User: The target is an Hpt domain-containing protein from Micrococcaceae.

Target sequence: MPEEALFDPQIIHTLAANLGNKALAYRFLSDYLDLLPRRKSRIIDALGDRDPEVAMDAILSLKITSAMVGAQDAENRCRILQSLVTQGNLGTAALEATALGNSIDALAADAQQILTFHDLLSPGGG

Starting nanobody, numbered sequentially along the chain: QVQLQESGGGLVQAGGSLRLSCAKSGRTISLFIVGWFRQAPGKEREFVAAILLRLGLTNYADSVKGRFTILRDKGMNTAYLQMNSLEPEDTAVYYCAAIAEDSPDKTTFNFWGQGTQVTVSS

Reply: Every structure and binding effect here is a prediction, and none of these binders has been made or tested.

User: The first round changes the binder's CDR3 with T107I. What happens?

Reply: The change is computed to be strongly unfavorable. Thr107 only grazes the target's Leu120, yet with isoleucine there is no reliable model of the complex. So light a contact does not explain this, though the threonine's hydroxyl may help shape the loop. The starting design remains the parent.

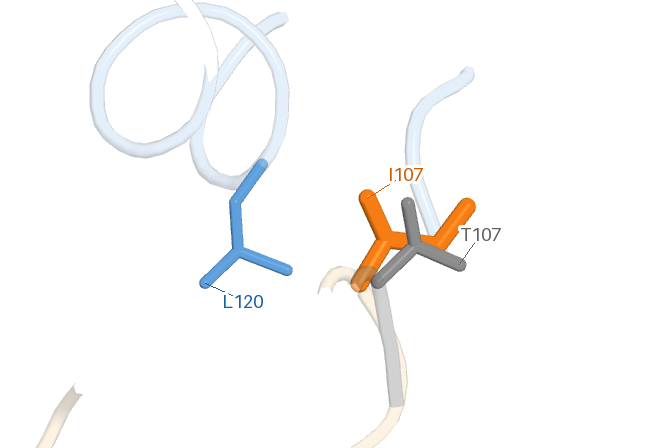
T107I near the target's Leu120, with the old side chain in gray, the new one in orange and target residues in blue. Only one of the repeated predictions is pictured each time, with dashes for its possible hydrogen bonds; some don't hold up in repeat predictions, and the text doesn't count them.

User: What about I99V, also in CDR3?

Reply: This one is computed to be favorable, and it becomes the parent. Valine is one carbon smaller and, like Ile99, just brushes the target's Leu120. The contacts shift elsewhere: the binder's Phe109 picks up the target's Leu121, while the binder's Leu57 leaves the target's His13. The smaller side chain may let CDR3 settle better against the target's leucines.

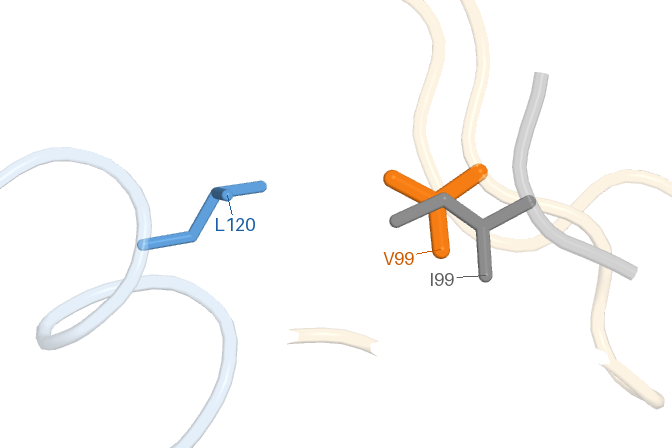
I99V beside the target's Leu120.

User: With Val99 in place, how does F32M in CDR1 fare?

Reply: Methionine is computed to be favorable, so Met32 is carried forward. Both the old ring and the new chain lie against the target's Gln113 and Thr116. The unchanged partners leave the gain unexplained, although a flexible chain might fit these polar helix residues more easily than a rigid ring.

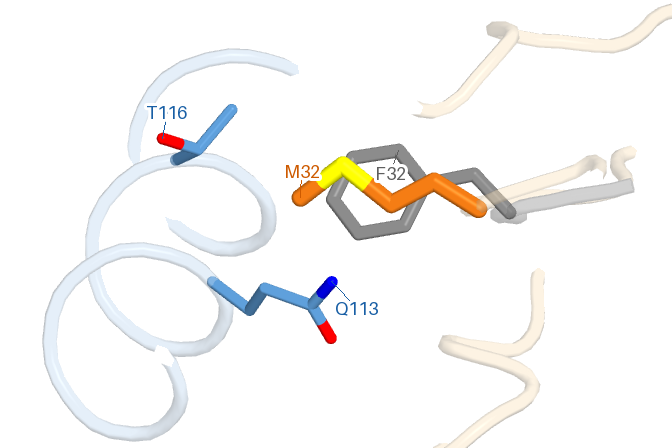
F32M with the target's Gln113 and Thr116.

User: And T58Q, in CDR2?

Reply: It is computed to be neutral, and the parent keeps Thr58. Threonine and glutamine both sit at the fringe of the target's Phe117. The binder's neighboring Leu57 gains a contact with the target's Ile114, without a clear predicted benefit.

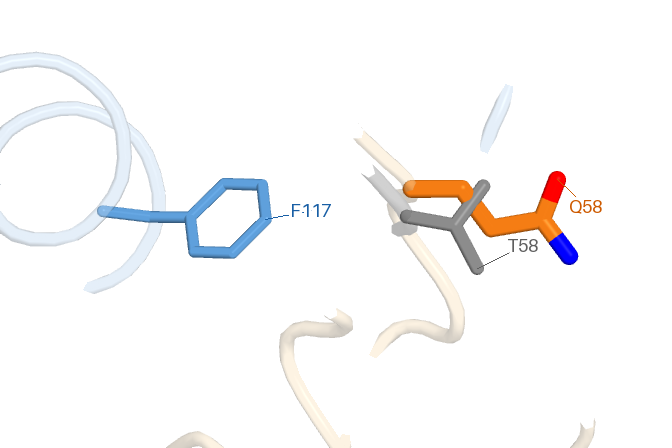
T58Q near the target's Phe117.

User: L55I swaps a CDR2 leucine for its isomer. What does that do?

Reply: The swap is computed to be favorable, and Ile55 joins Val99 and Met32 in the parent. Isoleucine rests on the target's Asp110 and Ile114, just as leucine does. Next door, however, the binder's Arg54 gains hydrogen bonds to the backbone of the target's Pro2, Glu3 and Glu4. Branching closer to the backbone may preserve the hydrophobic packing while seating the loop better.

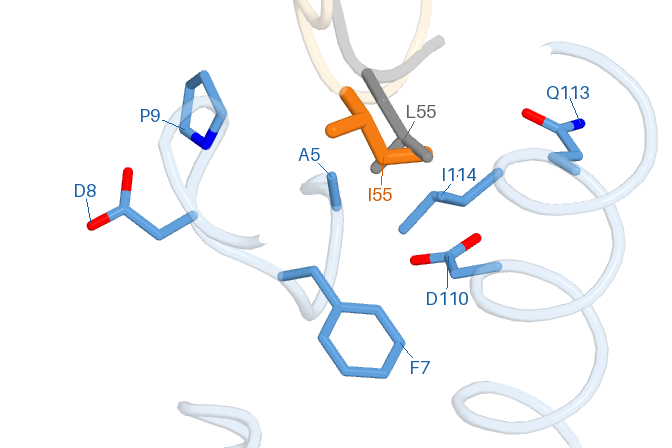
L55I among the target's Ala5, Pro9, Asp110 and Ile114.

User: What comes of adding a negative charge to CDR3 with S103D?

Reply: The effect is computed to be negligible, so Ser103 stays. Neither serine nor aspartate makes a lasting contact with the target, which probably leaves the new charge facing water.

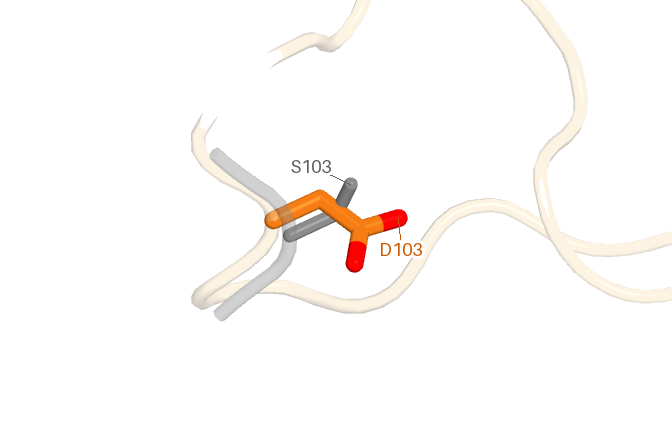
S103D, with no target residue close enough to be drawn.

User: Back at the binder's position 55, how does I55F compare with the parent?

Reply: It is computed to be unfavorable by a wide margin, and Ile55 is retained. Phenylalanine keeps the contacts with the target's Asp110 and Ile114 and adds Ala5 and Pro9. Meanwhile, the binder's Arg54 loses its hydrogen bond to the target's Pro2 and its packing against Asp110. The ring seems too bulky for this spot, touching more residues while disturbing the fit around it.

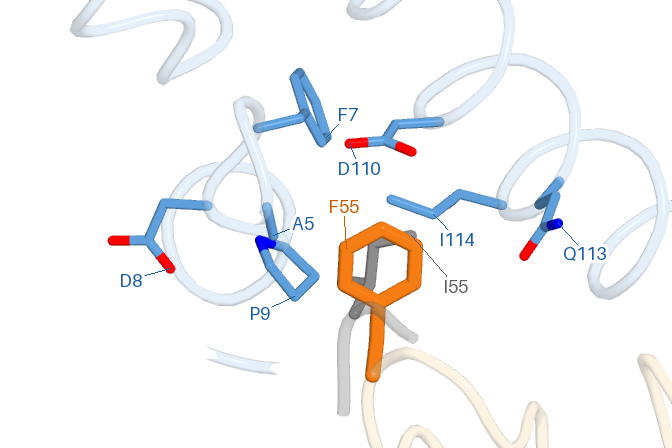
I55F among the target's Ala5, Pro9, Asp110 and Ile114.

User: What does G56R do at the next CDR2 position?

Reply: That change is computed to be neutral, so the parent keeps Gly56. Glycine hardly reaches the target's Pro9, whereas arginine lies against it. There appears to be room for a long side chain, but little to gain from this contact.

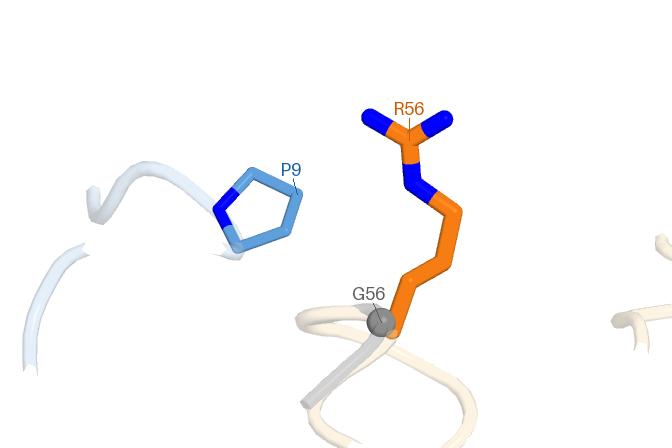
G56R next to the target's Pro9.

User: R54K exchanges one positive side chain for another in CDR2. What is the outcome?

Reply: Lysine is computed to be about as favorable as arginine, and Arg54 stays. Both form a salt bridge with the target's Asp110 and pack against it and Ala5. Lysine lacks arginine's hydrogen bonds to the backbone of the target's Pro2, Glu3 and Glu4. Those bonds therefore look dispensable, and are unlikely to be the whole reason for the predicted gain from Ile55.

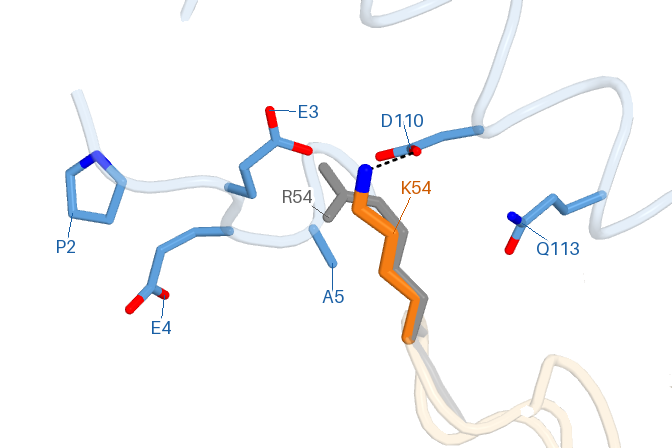
R54K with the target's Pro2, Glu3, Glu4, Ala5 and Asp110.

User: How about I51P, near the start of CDR2?

Reply: Proline is computed to be highly unfavorable, and Ile51 remains. The isoleucine has only a glancing contact with the target's Phe117, but the variant yields no dependable bound structure. Proline restricts the backbone and removes an amide hydrogen, so it may distort the strand carrying the binder's Ala50 and Leu52, which both press on Phe117.

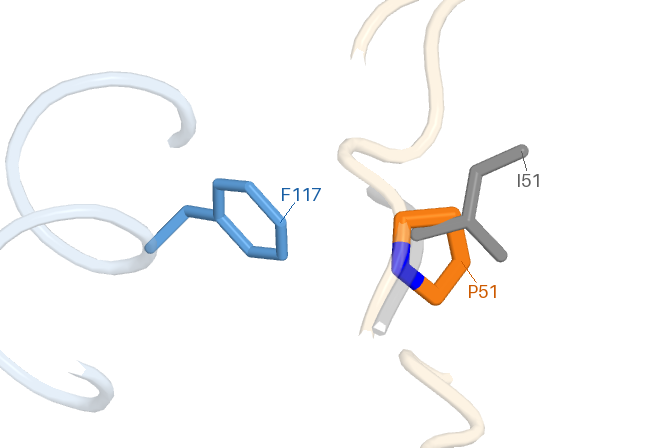
I51P laid onto the parent's pose, near the target's Phe117.

User: Does T58D change anything in CDR2?

Reply: It is computed to be neither favorable nor unfavorable, leaving Thr58 in the parent. Aspartate, like threonine, only skims the target's Phe117. With glutamine also tolerated, this side chain seems to contribute little to the interface.

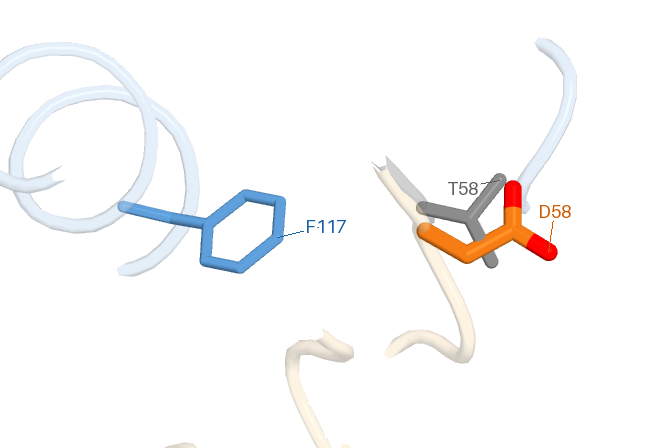
T58D near the target's Phe117.

User: What happens with I55T?

Reply: This change is computed to be very unfavorable, so Ile55 stays. Where isoleucine sits firmly on the target's Asp110 and Ile114, threonine only brushes them and Pro9. The binder's Arg54 gains a contact with the target's Gln113 but loses all its backbone hydrogen bonds to Pro2, Glu3 and Glu4. Since threonine branches as isoleucine does, branching alone appears insufficient. Taken with leucine and phenylalanine, this suggests the site needs a medium-sized hydrophobic side chain of the right shape.

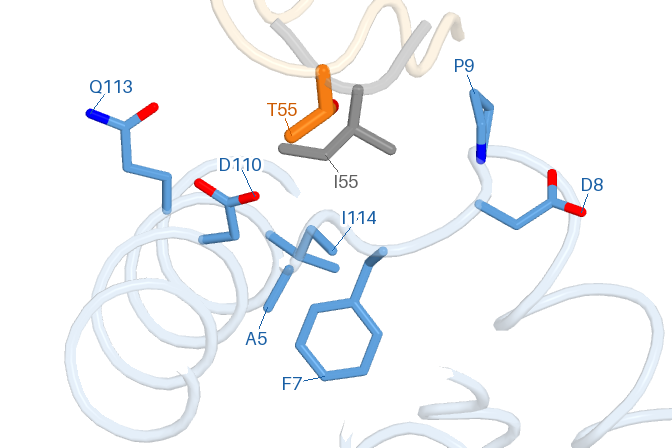
I55T among the target's Ala5, Pro9, Asp110 and Ile114.

User: And L57F, further along CDR2?

Reply: The ring is computed to be sharply unfavorable, and the parent keeps Leu57. In the current parent, leucine nestles against the target's Ile12 and Phe117. Phenylalanine reaches these plus Pro9 and Ile11, while the binder's Arg54 loses its hydrogen bonds to the target's Pro2 and Glu3 and its packing on Ala5. The extra bulk may push the loop out of position.

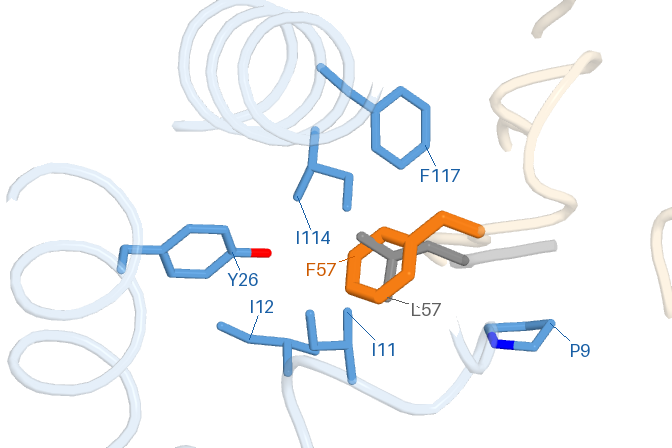
L57F with the target's Pro9, Ile11, Ile12 and Phe117.

User: How does N59D fare at the end of CDR2?

Reply: The result is computed to be neutral, so Asn59 is kept. Asparagine and aspartate have nearly the same shape, and both lie against the target's Phe117 and Leu121. The charge may be tolerated because the tip of the side chain can still reach water.

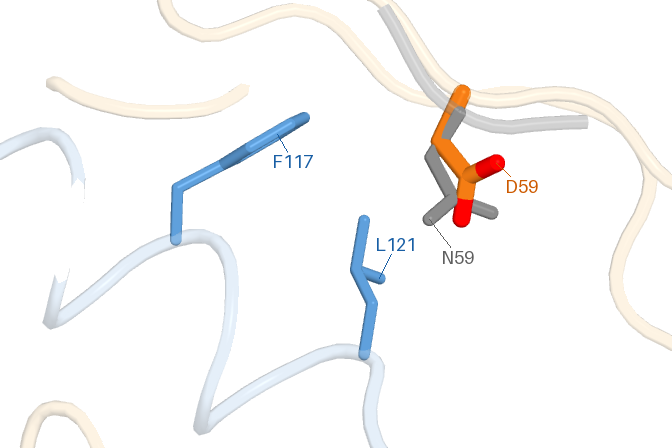
N59D against the target's Phe117 and Leu121.

User: What about L57N?

Reply: Asparagine is computed to be unfavorable, and Leu57 stays. The new side chain still meets the target's Phe117 but trades Ile12 for Pro9. An amide is close to leucine in size, yet likely a poor match for this hydrophobic patch. Together with the phenylalanine result, that points to a need for both nonpolar character and moderate size.

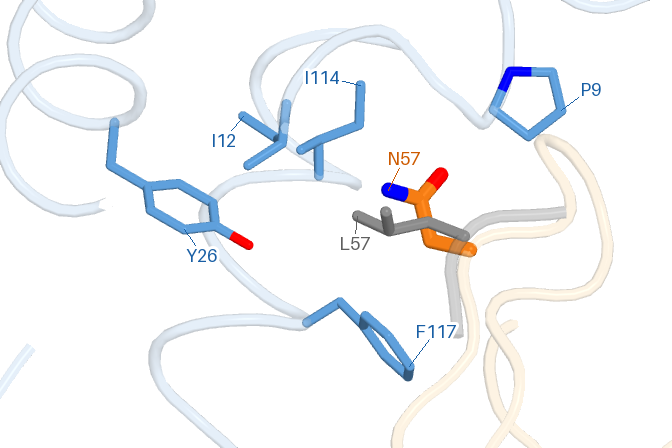
L57N with the target's Pro9, Ile12 and Phe117.

User: What does F109L do in CDR3?

Reply: It is computed to be unfavorable, so Phe109 is retained. The ring covers the target's Leu120 and Leu121, whereas leucine only grazes Leu120. Here the smaller side chain apparently falls short of the hydrophobic surface.

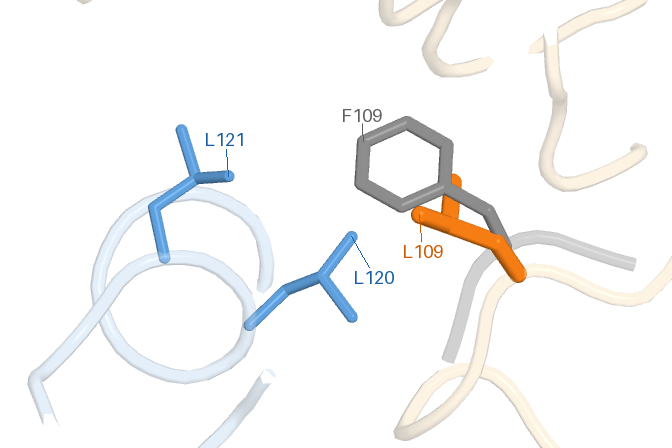
F109L near the target's Leu120 and Leu121.

User: Which design is best overall?

Reply: The parent carrying F32M, L55I and I99V. It is computed to be far more favorable than the starting design, and its interface is predicted with confidence.

Final sequence: QVQLQESGGGLVQAGGSLRLSCAKSGRTISLMIVGWFRQAPGKEREFVAAILLRIGLTNYADSVKGRFTILRDKGMNTAYLQMNSLEPEDTAVYYCAAVAEDSPDKTTFNFWGQGTQVTVSS

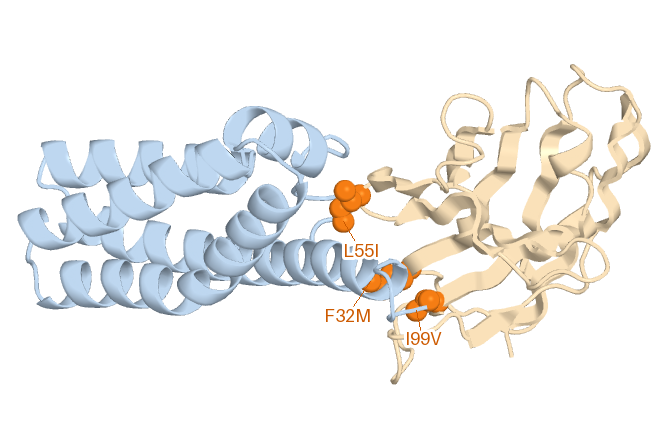
The whole final complex, with the target in pale blue, the binder in pale orange and the side chains that differ from the start as orange spheres.

User: So what does this target want from a binder?

Reply: The predictions favor hydrophobic cover for the helical face bearing the target's Ile114, Phe117, Leu120 and Leu121. The binder's Ile33, Phe47, Ala50 and Leu52 supply much of it, and its Glu101 hydrogen-bonds to the target's Gln113, though no round varies these residues.

Among the binder positions explored, the predictions favor medium-sized aliphatic side chains in CDR2: Ile55 against the target's Asp110 and Ile114, and Leu57 against its Ile12 and Phe117. They prefer the larger ring of Phe109 over the target's leucines, flexible Met32 over its Gln113 and Thr116, and compact Val99 in CDR3. Either arginine or lysine at binder position 54 pairs with the target's Asp110, while positions 56, 58, 59 and 103 tolerate the changes tried without gaining from them.

In the binder, the predictions argue against aromatic or small polar side chains at 55 and 57, leucine at 109, proline at 51 and isoleucine at 107. Those last two positions show that a residue with almost no target contact can still matter greatly to predicted binding.